Scientist: The target is a VapC family toxin from a bacterial type II toxin-antitoxin system.

Target sequence: MRLLLDTHVLLWAAGEPEKLSKTARSLLVDESNVLFFSSASIWEIVIKRGLGRDDFKVDPLRLRKMLVTNGYTEISVTSDHALAVDGLPLLHKDPFDRILLAQARSEGFSLVTSDEQLMKYGEGIISASADTQSGCGT

Starting nanobody sequence, with each chain numbered sequentially: QVQLVESGGGLVQPRGSLRLSCAASGFGLIWSVVSWYRQAPGKEREMVSTIIVRLGKTNYSDSVKGRFTISRDNAKNTVYLHMNSLKPEDTAVYYCNAESLFGDPWGQGTQVTVSS

Computed backbone of the complex, before any changes:
């Protein structure tokens, strides 16, 4: 599969993998999957780190280096991606999540996300945080 | 809070074998580049082997190619150095290092001694 990871999934995969569901971890370690990250996620981290957000306290330069070393492919935000956001229903208001979804759809990628509100868009979205069966059994 | 602990060092005869372990706590090795280094008395620390853990991509110094193998165990959050055909020249303190998001920790080192 060709997988675009949302910003929190990138941060979890790189630093807090225990927050990923077992299903999400399996997708990320499967070498047959091609993993992508957006320059928009790097920009989101720079902004939110500057605002003092606890969940964004990482060095974005080091994160980018580590992602590339681990075989992730960076995708740039194009004007076609930005224009594609206009076609999304207003079900979610975070502009970073909206551009990531627009990129994923434009490129034919599946978006892996921790945000349950993005699941409302339906097509091509994989939940990273649905770990309820883990809690019911060993 | 990120920590690496080496183990498996000891005294071994020439042409013998040892397996070193590098176990991580406080972070996952799967998103790391793990390297083994060694330092003999009076010499500079030198790279022995490297693994990009997620990809399984390995590299070896010329002095250990064909004799040493680096491997990983995802379930144990551990990287191994399998050392075969050991020579007296392999006598050193062996260190593991990880490049990770939150730092580049080093282990404390484990002594490998290949007798006479």
């Amino acid at each position: 599969m060709r997988l675009l990871l949302d910003t929190h999934v990138l941060l979890w995969a790189a630093g807090e993998p225990e927050k990923l569901s077992k299903t999400a971890r399996s997708l990320l370690v499967d070498e047959s999957n091609v993993l992508f990250f957006s320059s928009a996620s790097i920009w989101e981290i720079v902004i939110k780190r500057g605002l003092g957000r606890d969940d964004f306290k990482v060095d974005p330069l080091r994160l980018r280096k580590m992602l590339v070393t681990n075989g992730y492919t960076e995708i740039s935000v194009t004007s076609d991606h930005a224009l594609a956001v206009d076609g999304l229903p207003l079900l979610h208001k975070d502009p970073f999540d909206r551009i990531l979804l627009a990129q994923a759809r434009s490129e034919g990628f599946s978006l892996v996300t921790s945000d349950e509100q993005l699941m409302k868009y339906g097509e091509g979205i994989i939940s990273a945080s649905a770990d309820t069966q883990s809690g019911c059994g060993t | 809070q990120v920590q690496l602990v080496e183990s498996g060092g000891g005294l071994v005869q020439p042409r013998g074998s040892l397996r070193l372990s590098c176990a991580a706590s406080g972070f996952g090795l799967i998103w790391s580049v793990v390297s083994w280094y060694r330092q003999a008395p009076g010499k500079e620390r030198e790279m022995v082997s490297t693994i990009i853990v997620r990809l399984g991509k390995t590299n070896y110094s010329d002095s250990v190619k064909g004799r040493f193998t680096i491997s990983r165990d995802n379930a144990k959050n551990t990287v191994y150095l399998h050392m075969n055909s050991l020579k007296p020249e392999d006598t050193a303190v062996y260190y593991c290092n990880a490049e990770s998001l939150f730092g580049d920790p080093w282990g404390q080192g484990t002594q490998v001694t290949v007798s006479s």

The structures and binding changes discussed here are computed predictions, not measurements.

Is the first step, R54G with L55I in the binder's CDR2, likely to hurt the interaction?

Colleague: No, it is predicted to help. Binder R54 hydrogen-bonds to the backbone of target L28 and N70 and rests against L35. Glycine gives up those side-chain contacts and bonds to N70 through its own backbone, while I55 keeps target N70 but loses G71. In CDR1, binder G28 gains a backbone hydrogen bond to target A14. The loops may settle better, though this step cannot separate the two mutations. Both enter the reference, the best design so far.

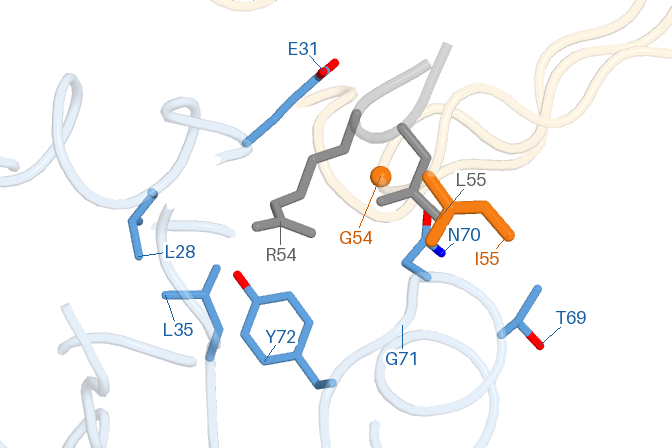
R54G and L55I near target L28, L35, N70 and G71, with old side chains gray, new ones orange and target residues blue. Throughout, dashed lines are the polar contacts of just the one model drawn; the text goes by what most predictions agree on, which may be fewer bonds.

Scientist: Relative to that reference, is F27Y with I52L tighter or looser?

Colleague: Much looser, by prediction. Binder position 27 in CDR1 only grazes target A14, G15 and P17 with either ring. In CDR2, I52 sits against target T69 and N70, whereas leucine hardly reaches them. That lost packing is a plausible cause, but the tyrosine could share the blame.

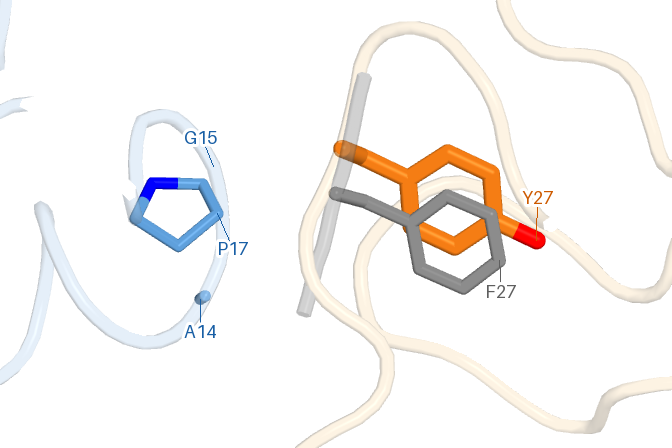
F27Y beside target A14, G15 and P17.

Scientist: Is the effect of I30M in CDR1 positive, negative or null?

Colleague: Negative for predicted affinity. Either side chain contacts target L28, but binder W31 loses its packing against target M66 and N70, and binder L101 also leaves M66. Methionine may unsettle its neighbors in this design, at a cost that new contacts from binder E99 and F102 do not repay.

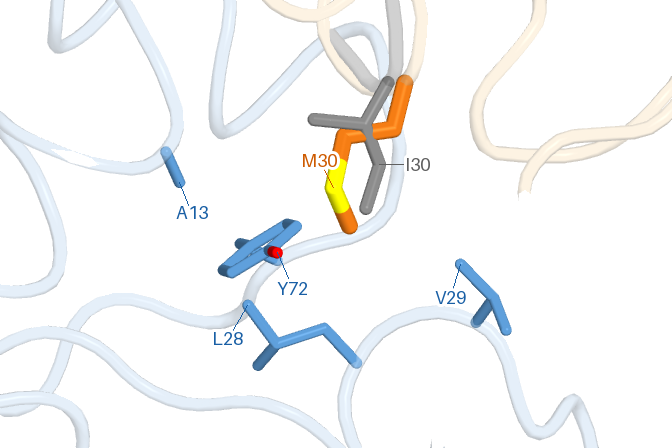
I30M near target A13, L28, V29 and Y72.

Scientist: Is I52R likely to hurt?

Colleague: Yes, the predicted loss is large. Arginine keeps contact with target T69 but not N70. Although binder V53 gains a backbone hydrogen bond to N70, binder W31 and L101 lose packing. Isoleucine's compact shape, branched close to the backbone, seems to fit here better than a long, charged side chain.

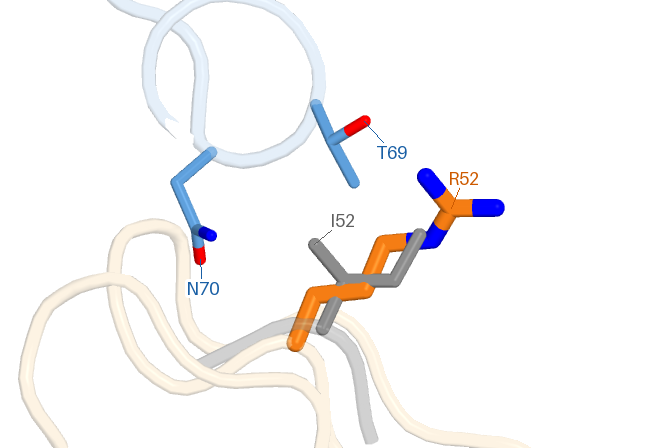
I52R beside target T69 and N70.

Scientist: In CDR3, does D104F make a tighter or a looser binder?

Colleague: Looser, in the model. Binder D104 forms a salt bridge with target R62. Phenylalanine can lie against the arginine but cannot complement its charge. A new salt bridge from binder E99 to target K65 apparently fails to compensate.

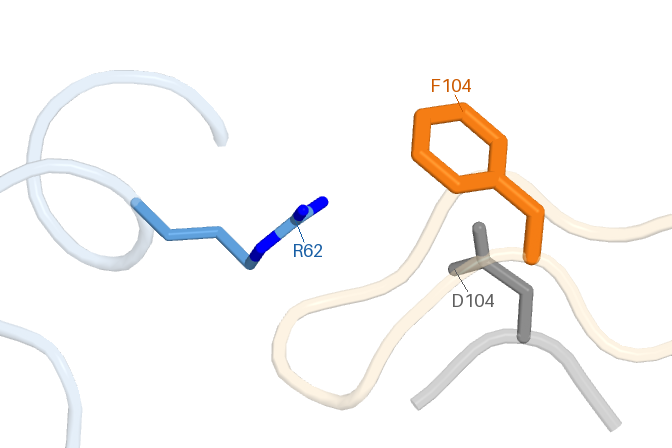
D104F beside target R62.

Scientist: And is D104N positive, negative or null?

Colleague: Predicted negative. Asparagine is about the size of aspartate and still hydrogen-bonds to target R62, but it is neutral. With the phenylalanine result, that suggests the charge matters, although both variants also lose the contact between binder W31 and target M66.

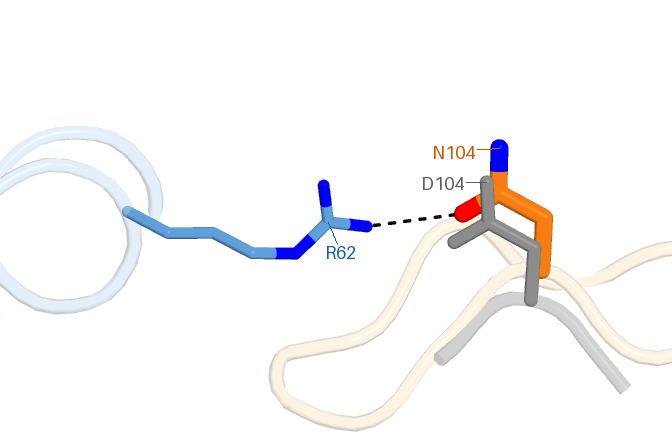
D104N beside target R62.

Scientist: Would E99F together with D104S hurt the interaction?

Colleague: Yes, it is expected to hurt badly. In the reference, binder E99 only brushes target R62 and M66, while D104 supplies the salt bridge. The variant cannot be placed reliably on the target, so its contacts are unknown. Removing two CDR3 acids near an arginine is a possible explanation.

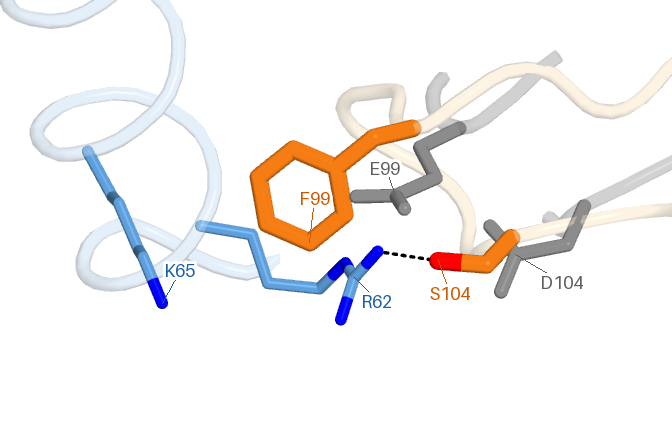
E99F and D104S with target R62 and K65.

Scientist: Is E99D alone tighter or looser than the reference?

Colleague: Looser, as computed. The shorter acid turns a marginal contact into a salt bridge with target R62, and binder F102 gains packing against target A14 and V58. Those changes look favorable, so the contacts do not explain the result.

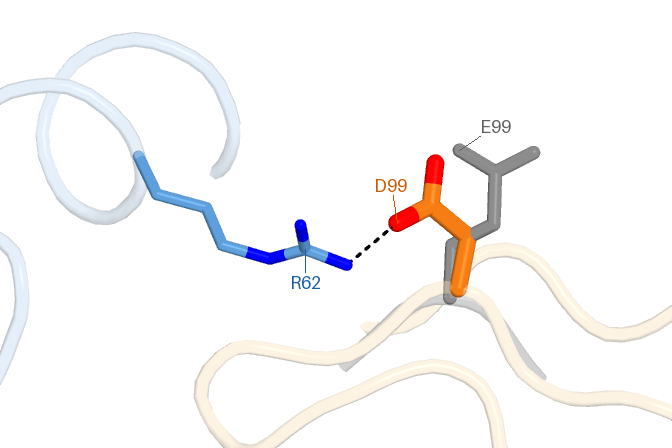
E99D beside target R62.

Scientist: Back in CDR1, which way does I30V move affinity, if at all?

Colleague: Sharply down, by prediction. Isoleucine reaches target L28, while valine, one carbon smaller, merely skims target A13 and N70. Binder L101 also loses target M66. I infer that position 30 needs enough length to reach the hydrophobic surface around L28.

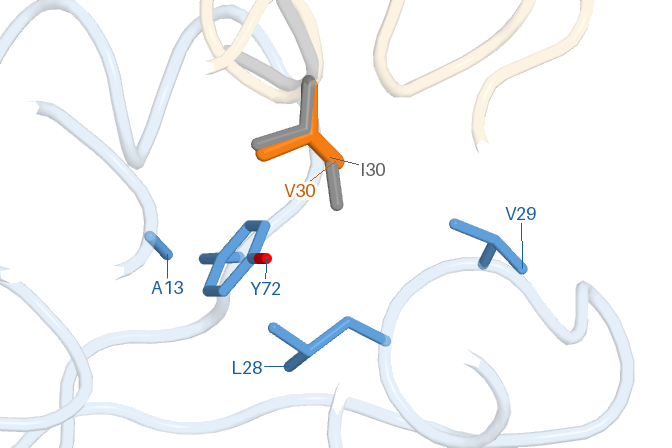
I30V near target A13, L28, V29 and Y72.

Scientist: Is S100W in CDR3 likely to do harm?

Colleague: Yes, predicted binding weakens. The backbone hydrogen bond to target R62 survives, and the ring adds contact with target A14. However, binder G28 loses its bond to A14, I30 slides from target L28 to V29, and W31 loses target M66. The added bulk may displace CDR1.

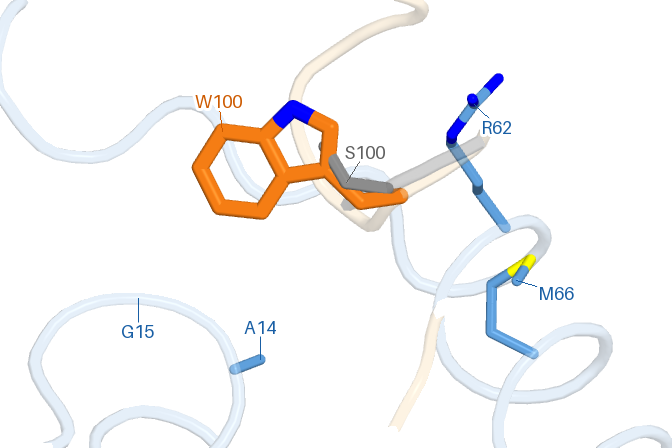
S100W among target A14, G15, R62 and M66.

Scientist: Does G28H come out tighter or looser?

Colleague: Looser in the prediction. Histidine retains the backbone bond to target A14 and adds packing against P17, so the contacts offer no clear reason. Perhaps CDR1 benefits from glycine's backbone freedom.

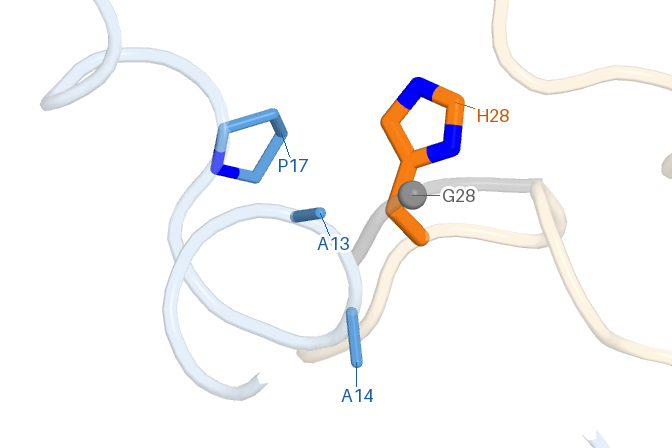
G28H near target A13, A14 and P17.

Scientist: Is the effect of I55F in CDR2 positive, negative or null?

Colleague: Strongly negative, as predicted. Isoleucine rests against target N70, but with phenylalanine the model finds no dependable arrangement of the complex. The ring may be too bulky for this spot, though there are no contacts to confirm that. The reference still carries only R54G and L55I.

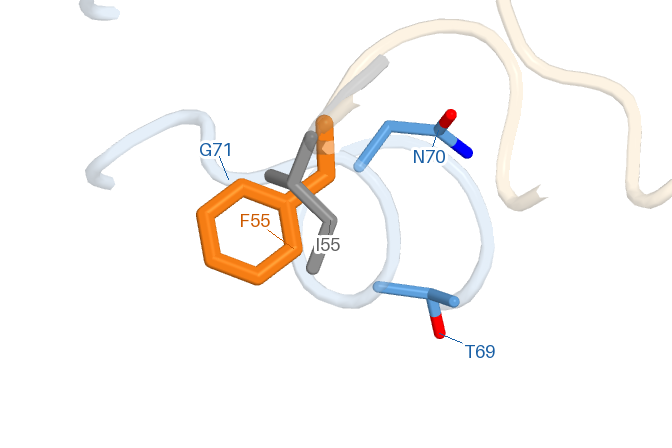
I55F near target T69, N70 and G71.

Scientist: Is W31L in CDR1 likely to hurt the interaction?

Colleague: No, it is predicted to help greatly, and it joins the reference. Tryptophan contacts target L10, A13, A14, L63, M66, L67, N70 and Y72. Leucine gives up L10, L63, M66 and a hydrogen bond to Y72, but retains the other packing and the backbone bond to N70. Binder G103 also gains a backbone bond to target R62. The smaller side chain may sit in this largely hydrophobic pocket with less strain, so touching more residues need not mean fitting better.

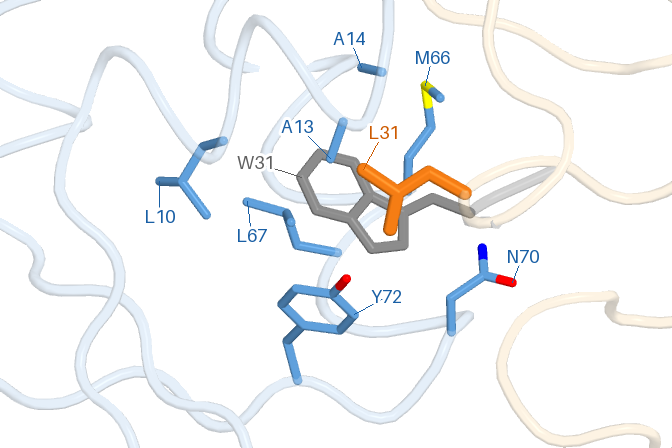
W31L among target L10, A13, A14, M66, L67, N70 and Y72.

Scientist: With L31 in place, is I30M tighter or looser?

Colleague: Tighter this time, by prediction, and it is carried forward. Isoleucine touches target A13 and L28, whereas methionine spans P17, L20 and L28. Binder G28 moves its backbone bond from target A14 to G15. The same mutation is unfavorable beside W31, so its effect depends on its neighbor. Leucine may leave room for the loop to accommodate methionine.

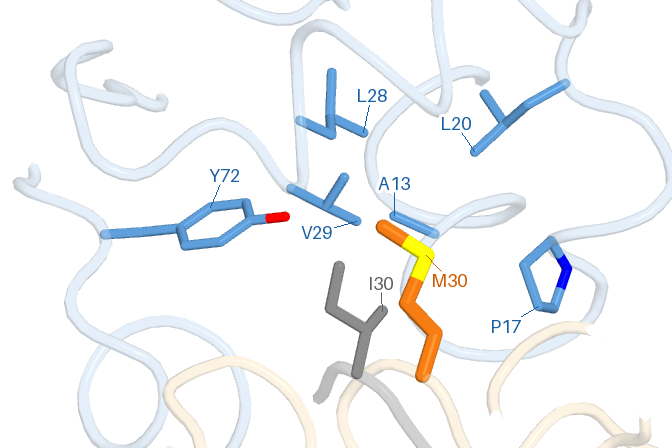
I30M near target A13, P17, L20 and L28.

Scientist: Against this new reference, is the effect of L101F in CDR3 positive, negative or null?

Colleague: Negative, as modelled. Leucine lies against target A14, G15, V58, L63 and M66. Phenylalanine loses M66, though it gains a backbone bond to R62. Binder M30 also loses target P17, and L31 loses its bond to target N70. Other contacts form, but the ring may nudge CDR1 out of a better arrangement.

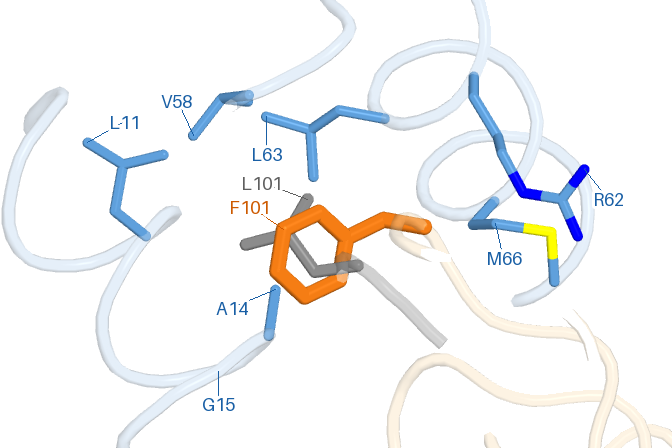
L101F among target A14, G15, V58, R62, L63 and M66.

Scientist: Would G103A with D104E hurt the interaction?

Colleague: Yes, it is expected to. Glutamate preserves the salt bridge to target R62, and alanine makes a backbone bond to that arginine, which glycine only grazes in this reference. Yet binder L101 loses target V58, and F102 loses target G15. Either enlargement might shift CDR3 away from its packing.

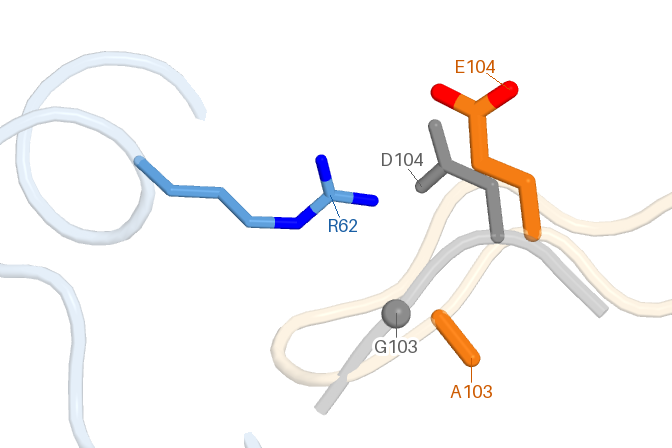
G103A and D104E beside target R62.

Scientist: Is F27L with L101Y tighter or looser?

Colleague: Neither; predicted binding stays about the same, and the reference stands. Binder position 27 goes from brushing target G15 to sharing a backbone hydrogen bond with it. Tyrosine at 101 loses target M66, with CDR1 changes like those seen for phenylalanine. One mutation may offset the other, but neither appears alone.

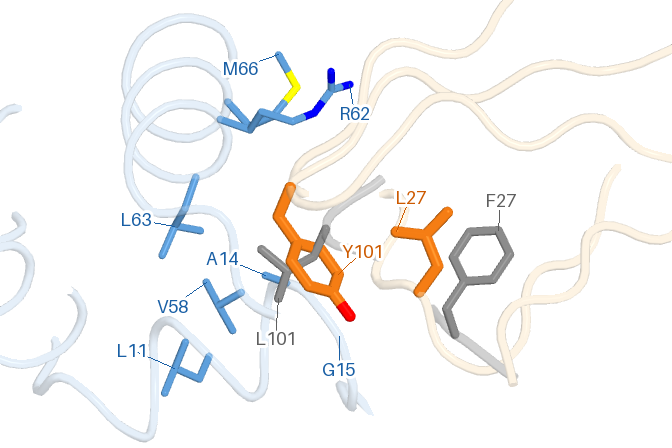
F27L and L101Y with target A14, G15, V58, L63 and M66.

Scientist: Is the effect of I55L positive, negative or null?

Colleague: Null; computed affinity roughly matches the reference, which keeps I55. Both side chains rest against target N70. Since this restores the starting residue, it hints that R54G drives the first step's gain, although CDR1 has changed since then.

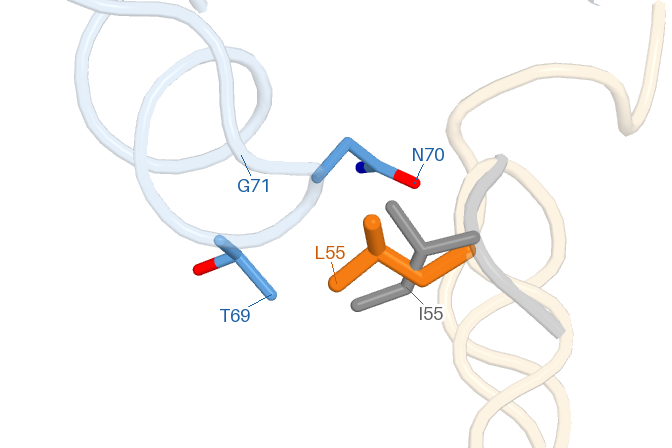
I55L near target T69, N70 and G71.

Scientist: Which design is best overall?

Colleague: The one carrying I30M, W31L, R54G and L55I. It is predicted to bind far better than the start, with a confidently modelled interface.

Final sequence: QVQLVESGGGLVQPRGSLRLSCAASGFGLMLSVVSWYRQAPGKEREMVSTIIVGIGKTNYSDSVKGRFTISRDNAKNTVYLHMNSLKPEDTAVYYCNAESLFGDPWGQGTQVTVSS

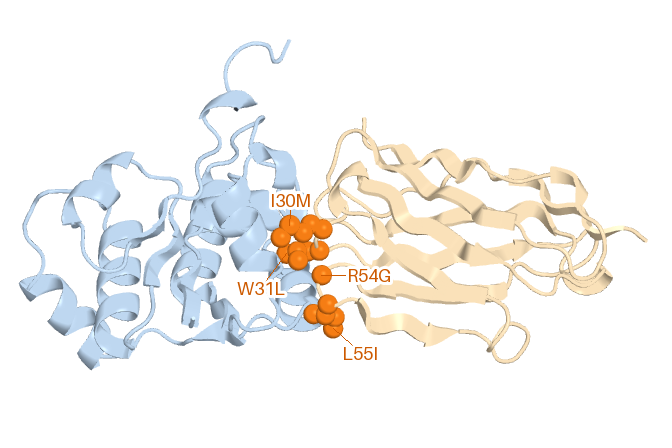
The final complex, with the target pale blue, the binder pale orange and the side chains that differ from the start shown as orange spheres.

Scientist: So what does this target want from a binder?

Colleague: The predictions favor well-fitted, medium-sized hydrophobic side chains, supported by backbone hydrogen bonds and a salt bridge. In CDR1, that means leucine at 31 against target A13, A14, N70 and Y72 and, once that leucine is present, methionine at 30 reaching target P17, L20 and L28. Glycine at 28 bonds to the target backbone.

In CDR2, they favor isoleucine at 52, glycine at 54 and isoleucine or leucine at 55, all gathered around target N70. In CDR3, leucine at 101 covers target V58, L63 and M66, and F102 lies against target G15 and E16. Target R62 is met by the backbone of serine at 100 and the charge of aspartate at 104.

The predictions argue against shortening binder position 30 or 99, putting arginine at 52, neutralizing 104, or adding rings at 28, 55 or 100. Phenylalanine at 101 also fares worse than leucine. An extra contact is no assurance of a predicted gain, particularly when it disturbs the packing of a neighboring loop.